# Designing a minibinder for a ketosteroid isomerase-related protein

The target is a ketosteroid isomerase-related protein from Actinomycetes.

Target sequence: MSKTVDDNTPLAGANSPFFRIIKEGLDGLADGEDYYDLLAEDVVFEYLITVPGYPRRVEGRQGIIDLYSDYGDYVTLRSADNLHVHHDPRTSTVVLEYEVHGTSAVTGRPYDNRFVSVVTIKDRKVTHWRDYLDPIAVFDAQGWPQDRSS

Starting binder: GLTEEQKEKILKKFRRGFDYNLAIARVAGQGLKELDKLEEGLKEIVDRMVDKKKEYSEEEKEELKKLAKKELEEKFEKARKEAKEKEKAEAKQ

Backbone model:
């Protein structure tokens, strides 16, 4: 797999499959040596479809660092793939569709999620990130409790 | 030793992870067996995350683990009580 990394790396790190697929999708429109470095200091994140307990809005790069600094302790991401990119230069907006694949460190179950990220770029930095994820993927990774045989 | 500020800063971070996982468990309808497995998994994560903290002595690490696990156990006991009451109410319908 061209997007697969052999070892577990931090979500935002230079070798992260997440950073690599985002960097590929942004195609040189933003500068950064890791994911946090892509972000403007005053970036705004919105989580429009997400899971319970997750913030709806985070303001500032530091808030994003705080939110994801321990991500790898809860999820081991192995790869990211299935990238589709829609770039609107008029609005400086890039829409990224992609998947991530890994394992929940809490349950040991597979974690396979699908995302749409609507990314706004100004002065070669990400200034706004609107995120949509698949909540069912999170439930499945945590152990969906359904007794399917009944 | 650990100051009260250091303790609360660490607990606040763990609390976010605990509350996040419990909120998902509630919506997903996870029962007592799933809650037990989830609690055990989160205790292992507390151990791993604290063990990575190079700024703390082994004694301080053990204190932090105990504090975090105590809060985790309290939250999960409450969640199990809520799950038992839900099962009781549904059985009467």
């Amino acid at each position: 797999m061209s997007k697969t990394v052999d070892d577990n790396t931090p979500l935002a790190g230079a070798n992260s499959p997440f950073f690599r697929i985002i960097k590929e999708g942004l195609d040189g429109l933003a500068d950064g040596e890791d994911y946090y470095d892509l972000l403007a200091e005053d970036v705004v994140f919105e989580y429009l479809i997400t899971v319970p307990g997750y913030p709806r809005r985070v303001e500032g790069r530091q808030g994003i660092i705080d939110l994801y600094s321990d991500y790898g302790d809860y999820v081991t991401l192995r790869s990211a793939d299935n990238l589709h990119v829609h770039h609107d230069p008029r609005t400086s907006t890039v829409v990224l569709e992609y998947e991530v694949h890994g394992t929940s460190a809490v349950t040991g179950r597979p974690y396979d999620n699908r995302f749409v990220s609507v990314v706004t770029i100004k002065d070669r930095k990400v200034t706004h990130w609107r995120d949509y994820l698949d909540p069912i993927a999170v439930f499945d990774a945590q152990g969906w409790p359904q007794d399917r045989s009944s | 030793g650990l100051t009260e500020e250091q303790k609360e800063k660490i607990l606040k971070k763990f609390r976010r992870g605990f509350d996040y996982n419990l909120a998902i468990a509630r919506v997903a309808g996870q029962g007592l067996k799933e809650l037990d497995k989830l609690e055990e998994g989160l205790k292992e994560i507390v151990d791993r995350m604290v063990d990575k903290k190079k700024e703390y002595s082994e004694e301080e690490k053990e204190e932090l683990k105990k504090l975090a696990k105590k809060e985790l156990e309290e939250k999960f006991e409450k969640a199990r009580k809520e799950a038992k009451e839900k099962e009781k109410a549904e059985a009467k319908q």

All structures and binding effects here are computed predictions, not measurements.

## The binder's first and second helices

What happens with N21Q and L42F?

Result: The design ranks far worse and is dropped. Originally, N21 in helix 1 hydrogen-bonds to target Q142, and L42 in helix 2 rests against target V106. The larger replacements may crowd the interface, but no reliable pose emerges to show this.

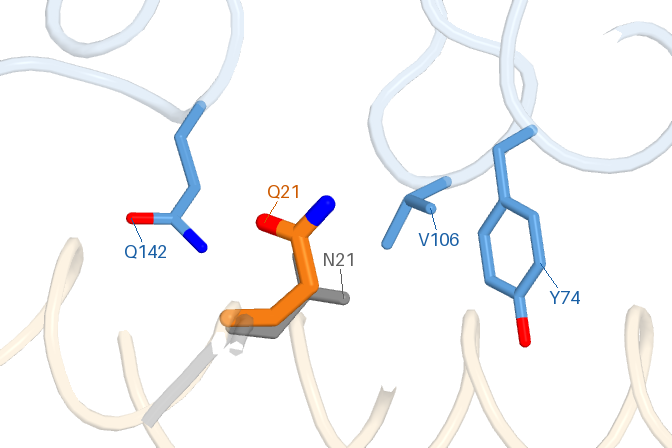
N21Q, overlaid on the earlier pose near target Y74, V106 and Q142, with the old side chain gray, the new one orange and target residues blue. Dashes in these pictures mark polar contacts in a single prediction; the description keeps to bonds found in a majority of the models.

How do G41F and K52Y fare in helix 2?

Result: They are expected to hurt badly, so the starting binder stays. G41 only grazes target V106, and K52 forms a salt bridge with target D73. Added bulk or lost charge could be responsible, though the variant's placement is too uncertain to tell.

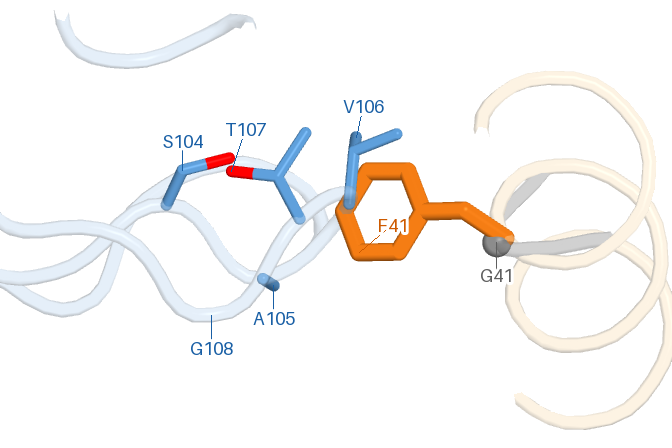
G41F, overlaid on the earlier pose beside target S104 through G108.

What do Y20R and I24L do in helix 1?

Result: The pair comes out far ahead in the prediction and is kept. R20 retains the tyrosine's contact with target Y54 but leaves V51. L24 adds target V138 to the isoleucine's V51, F139 and Q142, suggesting that its shape suits this largely hydrophobic patch. Neither mutation can be credited alone.

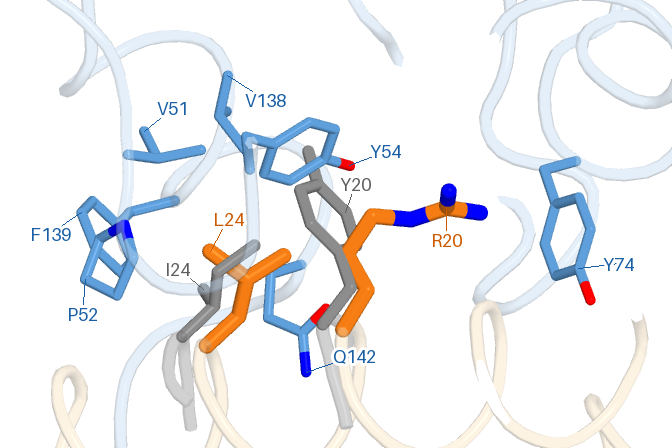
Y20R and I24L with target V51, Y54, V138, F139 and Q142.

## Helix 1 and the loop that follows

What about N21F with the loop mutations Q30V and G31D?

Result: Together they are predicted to stabilize the complex, making this the best design so far. F21 packs against target Y74, V106 and Q142, which the asparagine now only brushes. V30 trades hydrogen bonds to target Q142 and G143 for contact with W144. D31 hydrogen-bonds to target Q146, where glycine has no lasting partner. Binder L24, A25 and E34 also reach W144, so better burial of this ring may contribute.

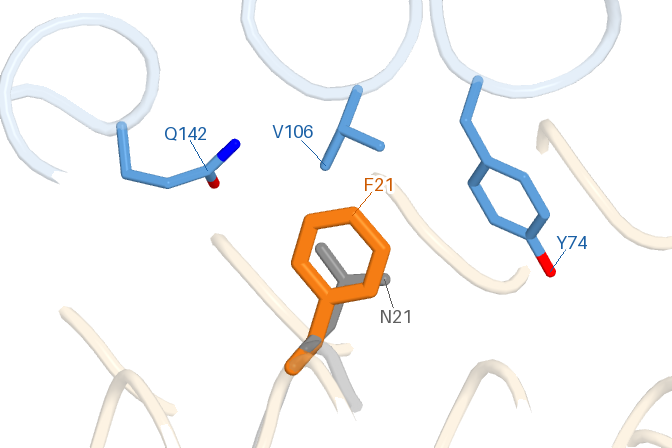
N21F beside target Y74, V106 and Q142.

How does the binder take A23H and D31T?

Result: It ranks far worse, and both are discarded. H23 extends the alanine's contact with target P52 to G53, while T31 touches target R148 instead of hydrogen-bonding to Q146. Binder E34 also loses its bond to target W144, so poorer anchoring around the loop is a plausible cause.

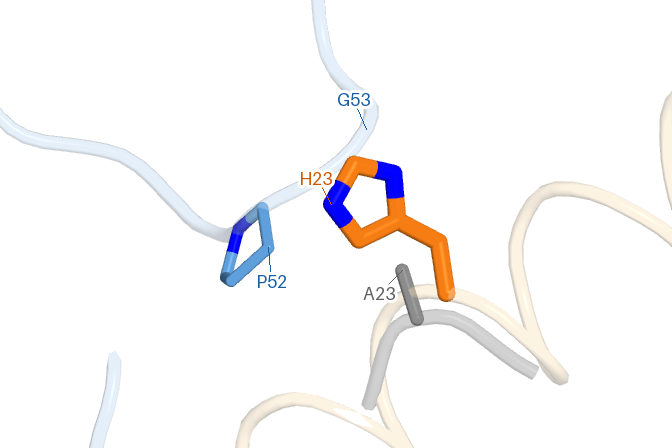
A23H next to target P52 and G53.

What follows from K13N and D31Q?

Result: This design falls far behind in the prediction and is set aside. In the best design so far, K13 hydrogen-bonds to target S69 and lies against D70, while D31 binds Q146. Both replacements remove a charge, but without a dependable pose the cause stays open.

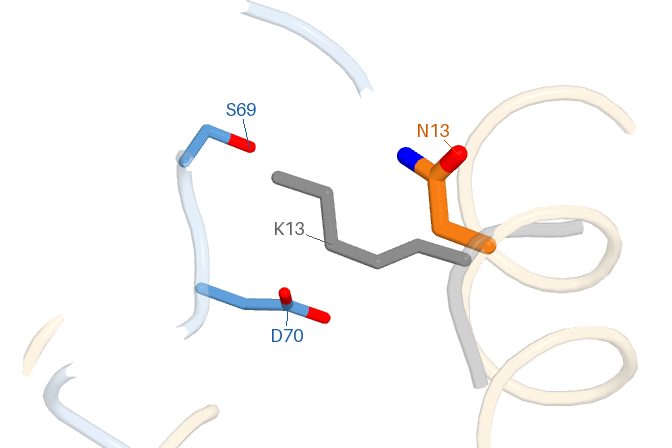
K13N, overlaid on the earlier pose near target S69 and D70.

Where do L24P and A28R lead?

Result: They are expected to hurt severely and are not kept. L24 sits among target V51, V138, F139 and W144, and A28 touches the last two. Proline probably disrupts helix 1, and arginine may be too large and polar here, though the variant has no trustworthy pose.

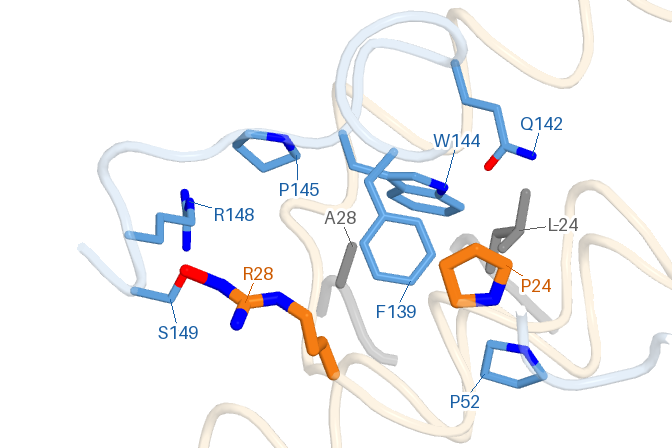
L24P and A28R with target P52, F139, Q142 and W144.

## The face around target D70 and Y74

What is the effect of K13R in helix 1 with I45V and M49Q in helix 2?

Result: The trio ranks better and is carried forward. R13 still touches target D70, bonds to the S69 backbone and adds a salt bridge with D73, while binder K52 loses its own bridge there. V45 keeps the isoleucine's contacts with target Y74, A105 and V106 and adds D73. Q49 stays on target D73 but leaves Y74. Arginine's broad charged tip may suit this acidic surface, although its share of the gain is not isolated.

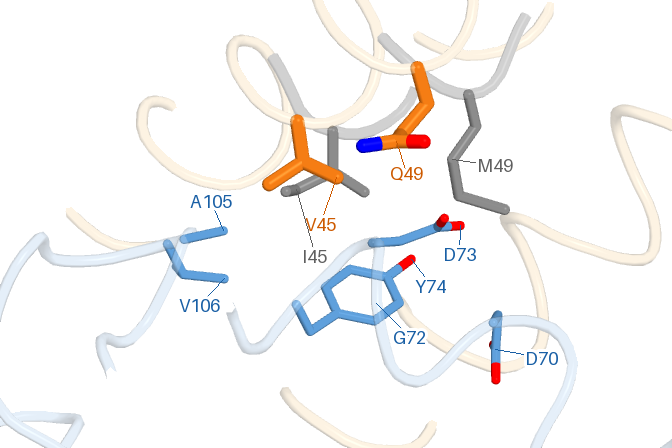
I45V and M49Q near target D73, Y74, A105 and V106.

What if R20Y and V45I restore two starting residues?

Result: The reversal is predicted to destabilize the complex greatly, so R20 and V45 remain. By now R20 forms a salt bridge with target D70 and a hydrogen bond to the L67 backbone. Tyrosine gives these up to lie against target V51 and Y54. I45 touches the same residues as V45, which makes position 20 the likelier cause.

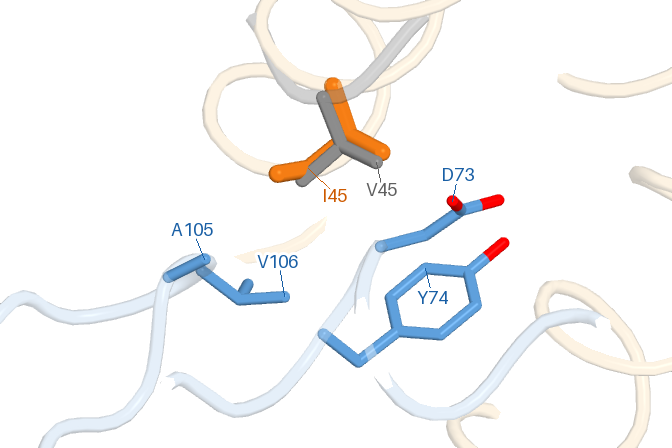
V45I among target D73, Y74, A105 and V106.

How do F14N, R20W and V27T play out in helix 1?

Result: They come out far behind in the prediction and are rejected. Position 14 stays marginal, and T27 keeps the valine's contacts with target P52 and F139. W20 spreads over target V51, G53, Y54 and V138 and bonds to the P52 backbone, but abandons L67 and D70. Extra packing seems a poor substitute for arginine's polar links.

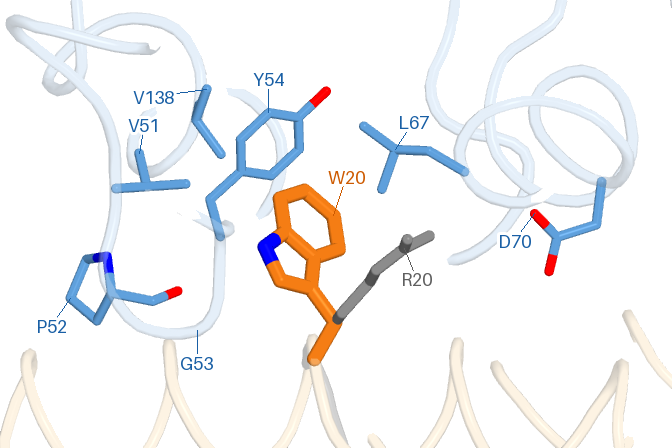
R20W with target V51, P52, Y54, L67, D70 and V138.

What comes of F14L, F21Y and V30E?

Result: The combination ranks far worse and is not adopted. L14 loses the phenylalanine's faint touch on target D73 and Y74. Y21 keeps the ring's packing and adds a hydrogen bond to target Q142, but charged E30 leaves W144. The pose shifts, breaking the salt bridges from R13 to target D73 and from R20 to D70, which may outweigh the new bonds.

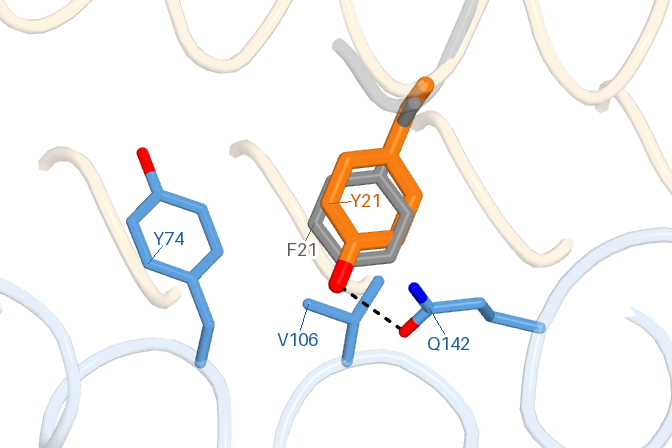
F21Y against target Y74, V106 and Q142.

And R16V, G17N and V30M?

Result: These are expected to hurt, leaving the best design so far unchanged. V16 cannot replace the arginine's salt bridge with target D70 or its bonds to the D66 and L67 backbone. N17 bonds to target D70 and packs against Y74, both of which glycine just skims. M30 moves from target W144 to G143. The binder shifts, and the new contacts apparently fail to cover the losses.

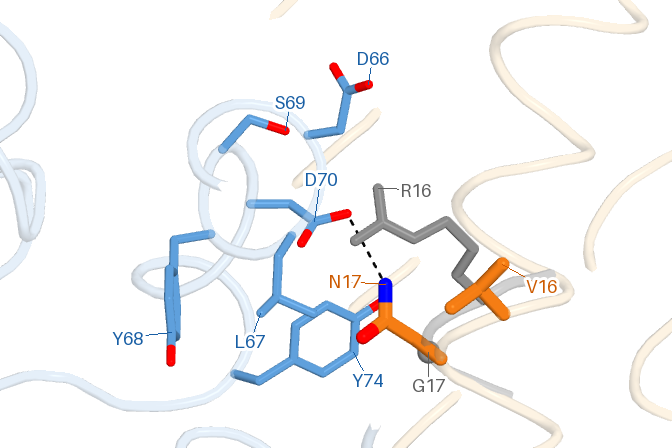
R16V and G17N beside target D66, L67, D70 and Y74.

What changes with R13Y and G41M?

Result: The design ranks worse and is passed over. Y13 still touches target D70, but trades the D73 salt bridge for a hydrogen bond and loses S69. M41 reaches target V106 and T107, beyond glycine's light touch, while binder L42 leaves Y74 and V45 leaves A105. Either lost charge or disturbed helix 2 packing could explain the drop.

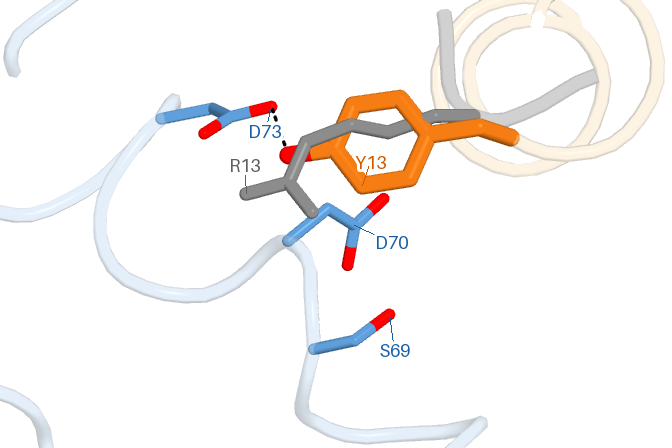
R13Y near target S69, D70 and D73.

## Across the interface

How do R13K, A28V and E62K compare?

Result: They come out behind in the prediction and are left out. K13 keeps the salt bridge with target D73 but loses S69 and D70. V28 adds target P145 to the alanine's F139 and W144, yet binder L24 slips off V138 and V27 off F139, hinting at crowding. Position 62 in helix 3 has no stable target contact either way.

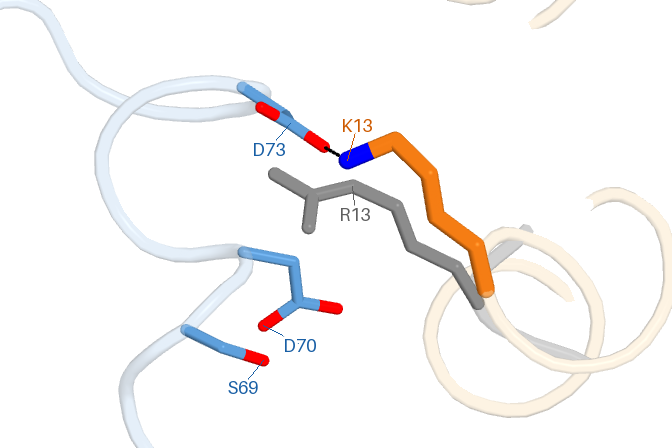
R13K near target S69, D70 and D73.

What do R20G, F21M and L38A bring?

Result: They are predicted to destabilize the complex sharply and are discarded. G20 loses the arginine's links to target L67 and D70, and glycine tends to loosen helices. M21 exchanges target Y74 for W144, which A38 in helix 2 still touches as leucine does. Binder D31 also loses its hydrogen bonds to target Q146, so the damage probably has several sources.

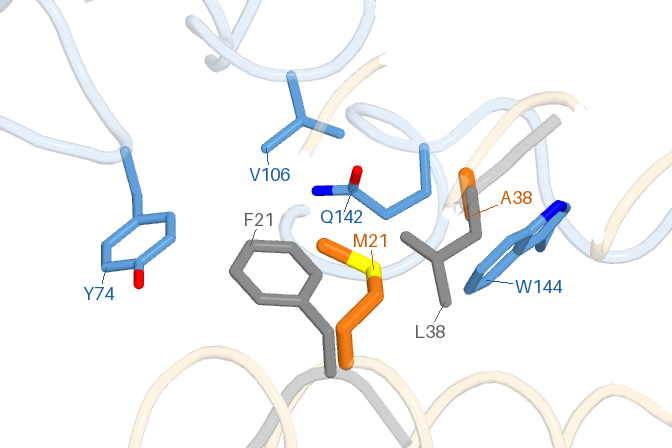
F21M and L38A with target Y74, V106, Q142 and W144.

What happens when R13Y is combined with A25M and L42A?

Result: The design ranks far worse and is dropped. The mutations remove R13's charge beside target D73, enlarge A25 against W144 and trim L42 where it meets Y74 and V106. No credible pose remains to show which matters most.

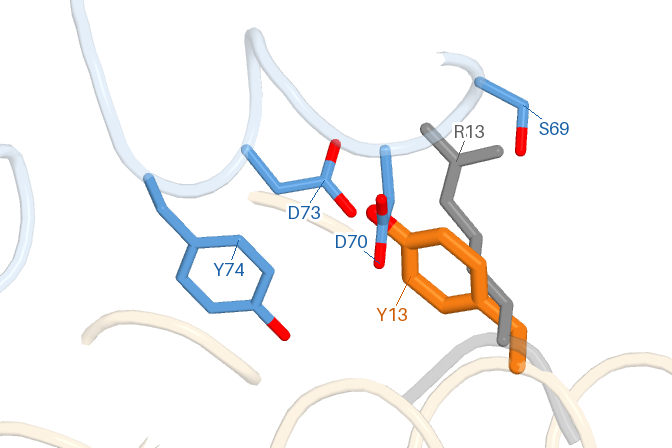
R13Y, overlaid on the earlier pose near target S69, D70, D73 and Y74.

## The interface as a whole

The best design overall carries K13R, Y20R, N21F, I24L, Q30V, G31D, I45V and M49Q. It ranks far better than the start, with a confidently predicted interface.

Final binder: GLTEEQKEKILKRFRRGFDRFLALARVAGVDLKELDKLEEGLKEVVDRQVDKKKEYSEEEKEELKKLAKKELEEKFEKARKEAKEKEKAEAKQ

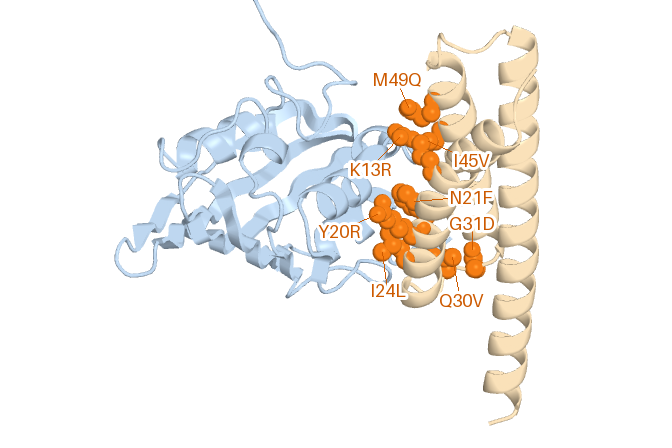
The final complex, with the target pale blue, the binder pale orange and side chains that differ from the start shown as orange spheres.

Because mutations always come in groups, preferences at single positions are inferences. The predictions favor arginines at binder positions 13, 16 and 20, where they pair with target D70 and D73 and bond to nearby backbone. They also favor hydrophobic packing, with F21, L42 and V45 against target Y74 and V106, and L24, V27 and A28 around F139. At the loop end, binder A25, V30 and L38 cover target W144, while E34 hydrogen-bonds to it and D31 to Q146.

The predictions argue against replacing those arginines, even with aromatic rings that add packing, and against giving up D31 or putting proline in helix 1. Enlarging the small residues at binder positions 23, 25, 28 and 41 also appears only in designs that rank worse.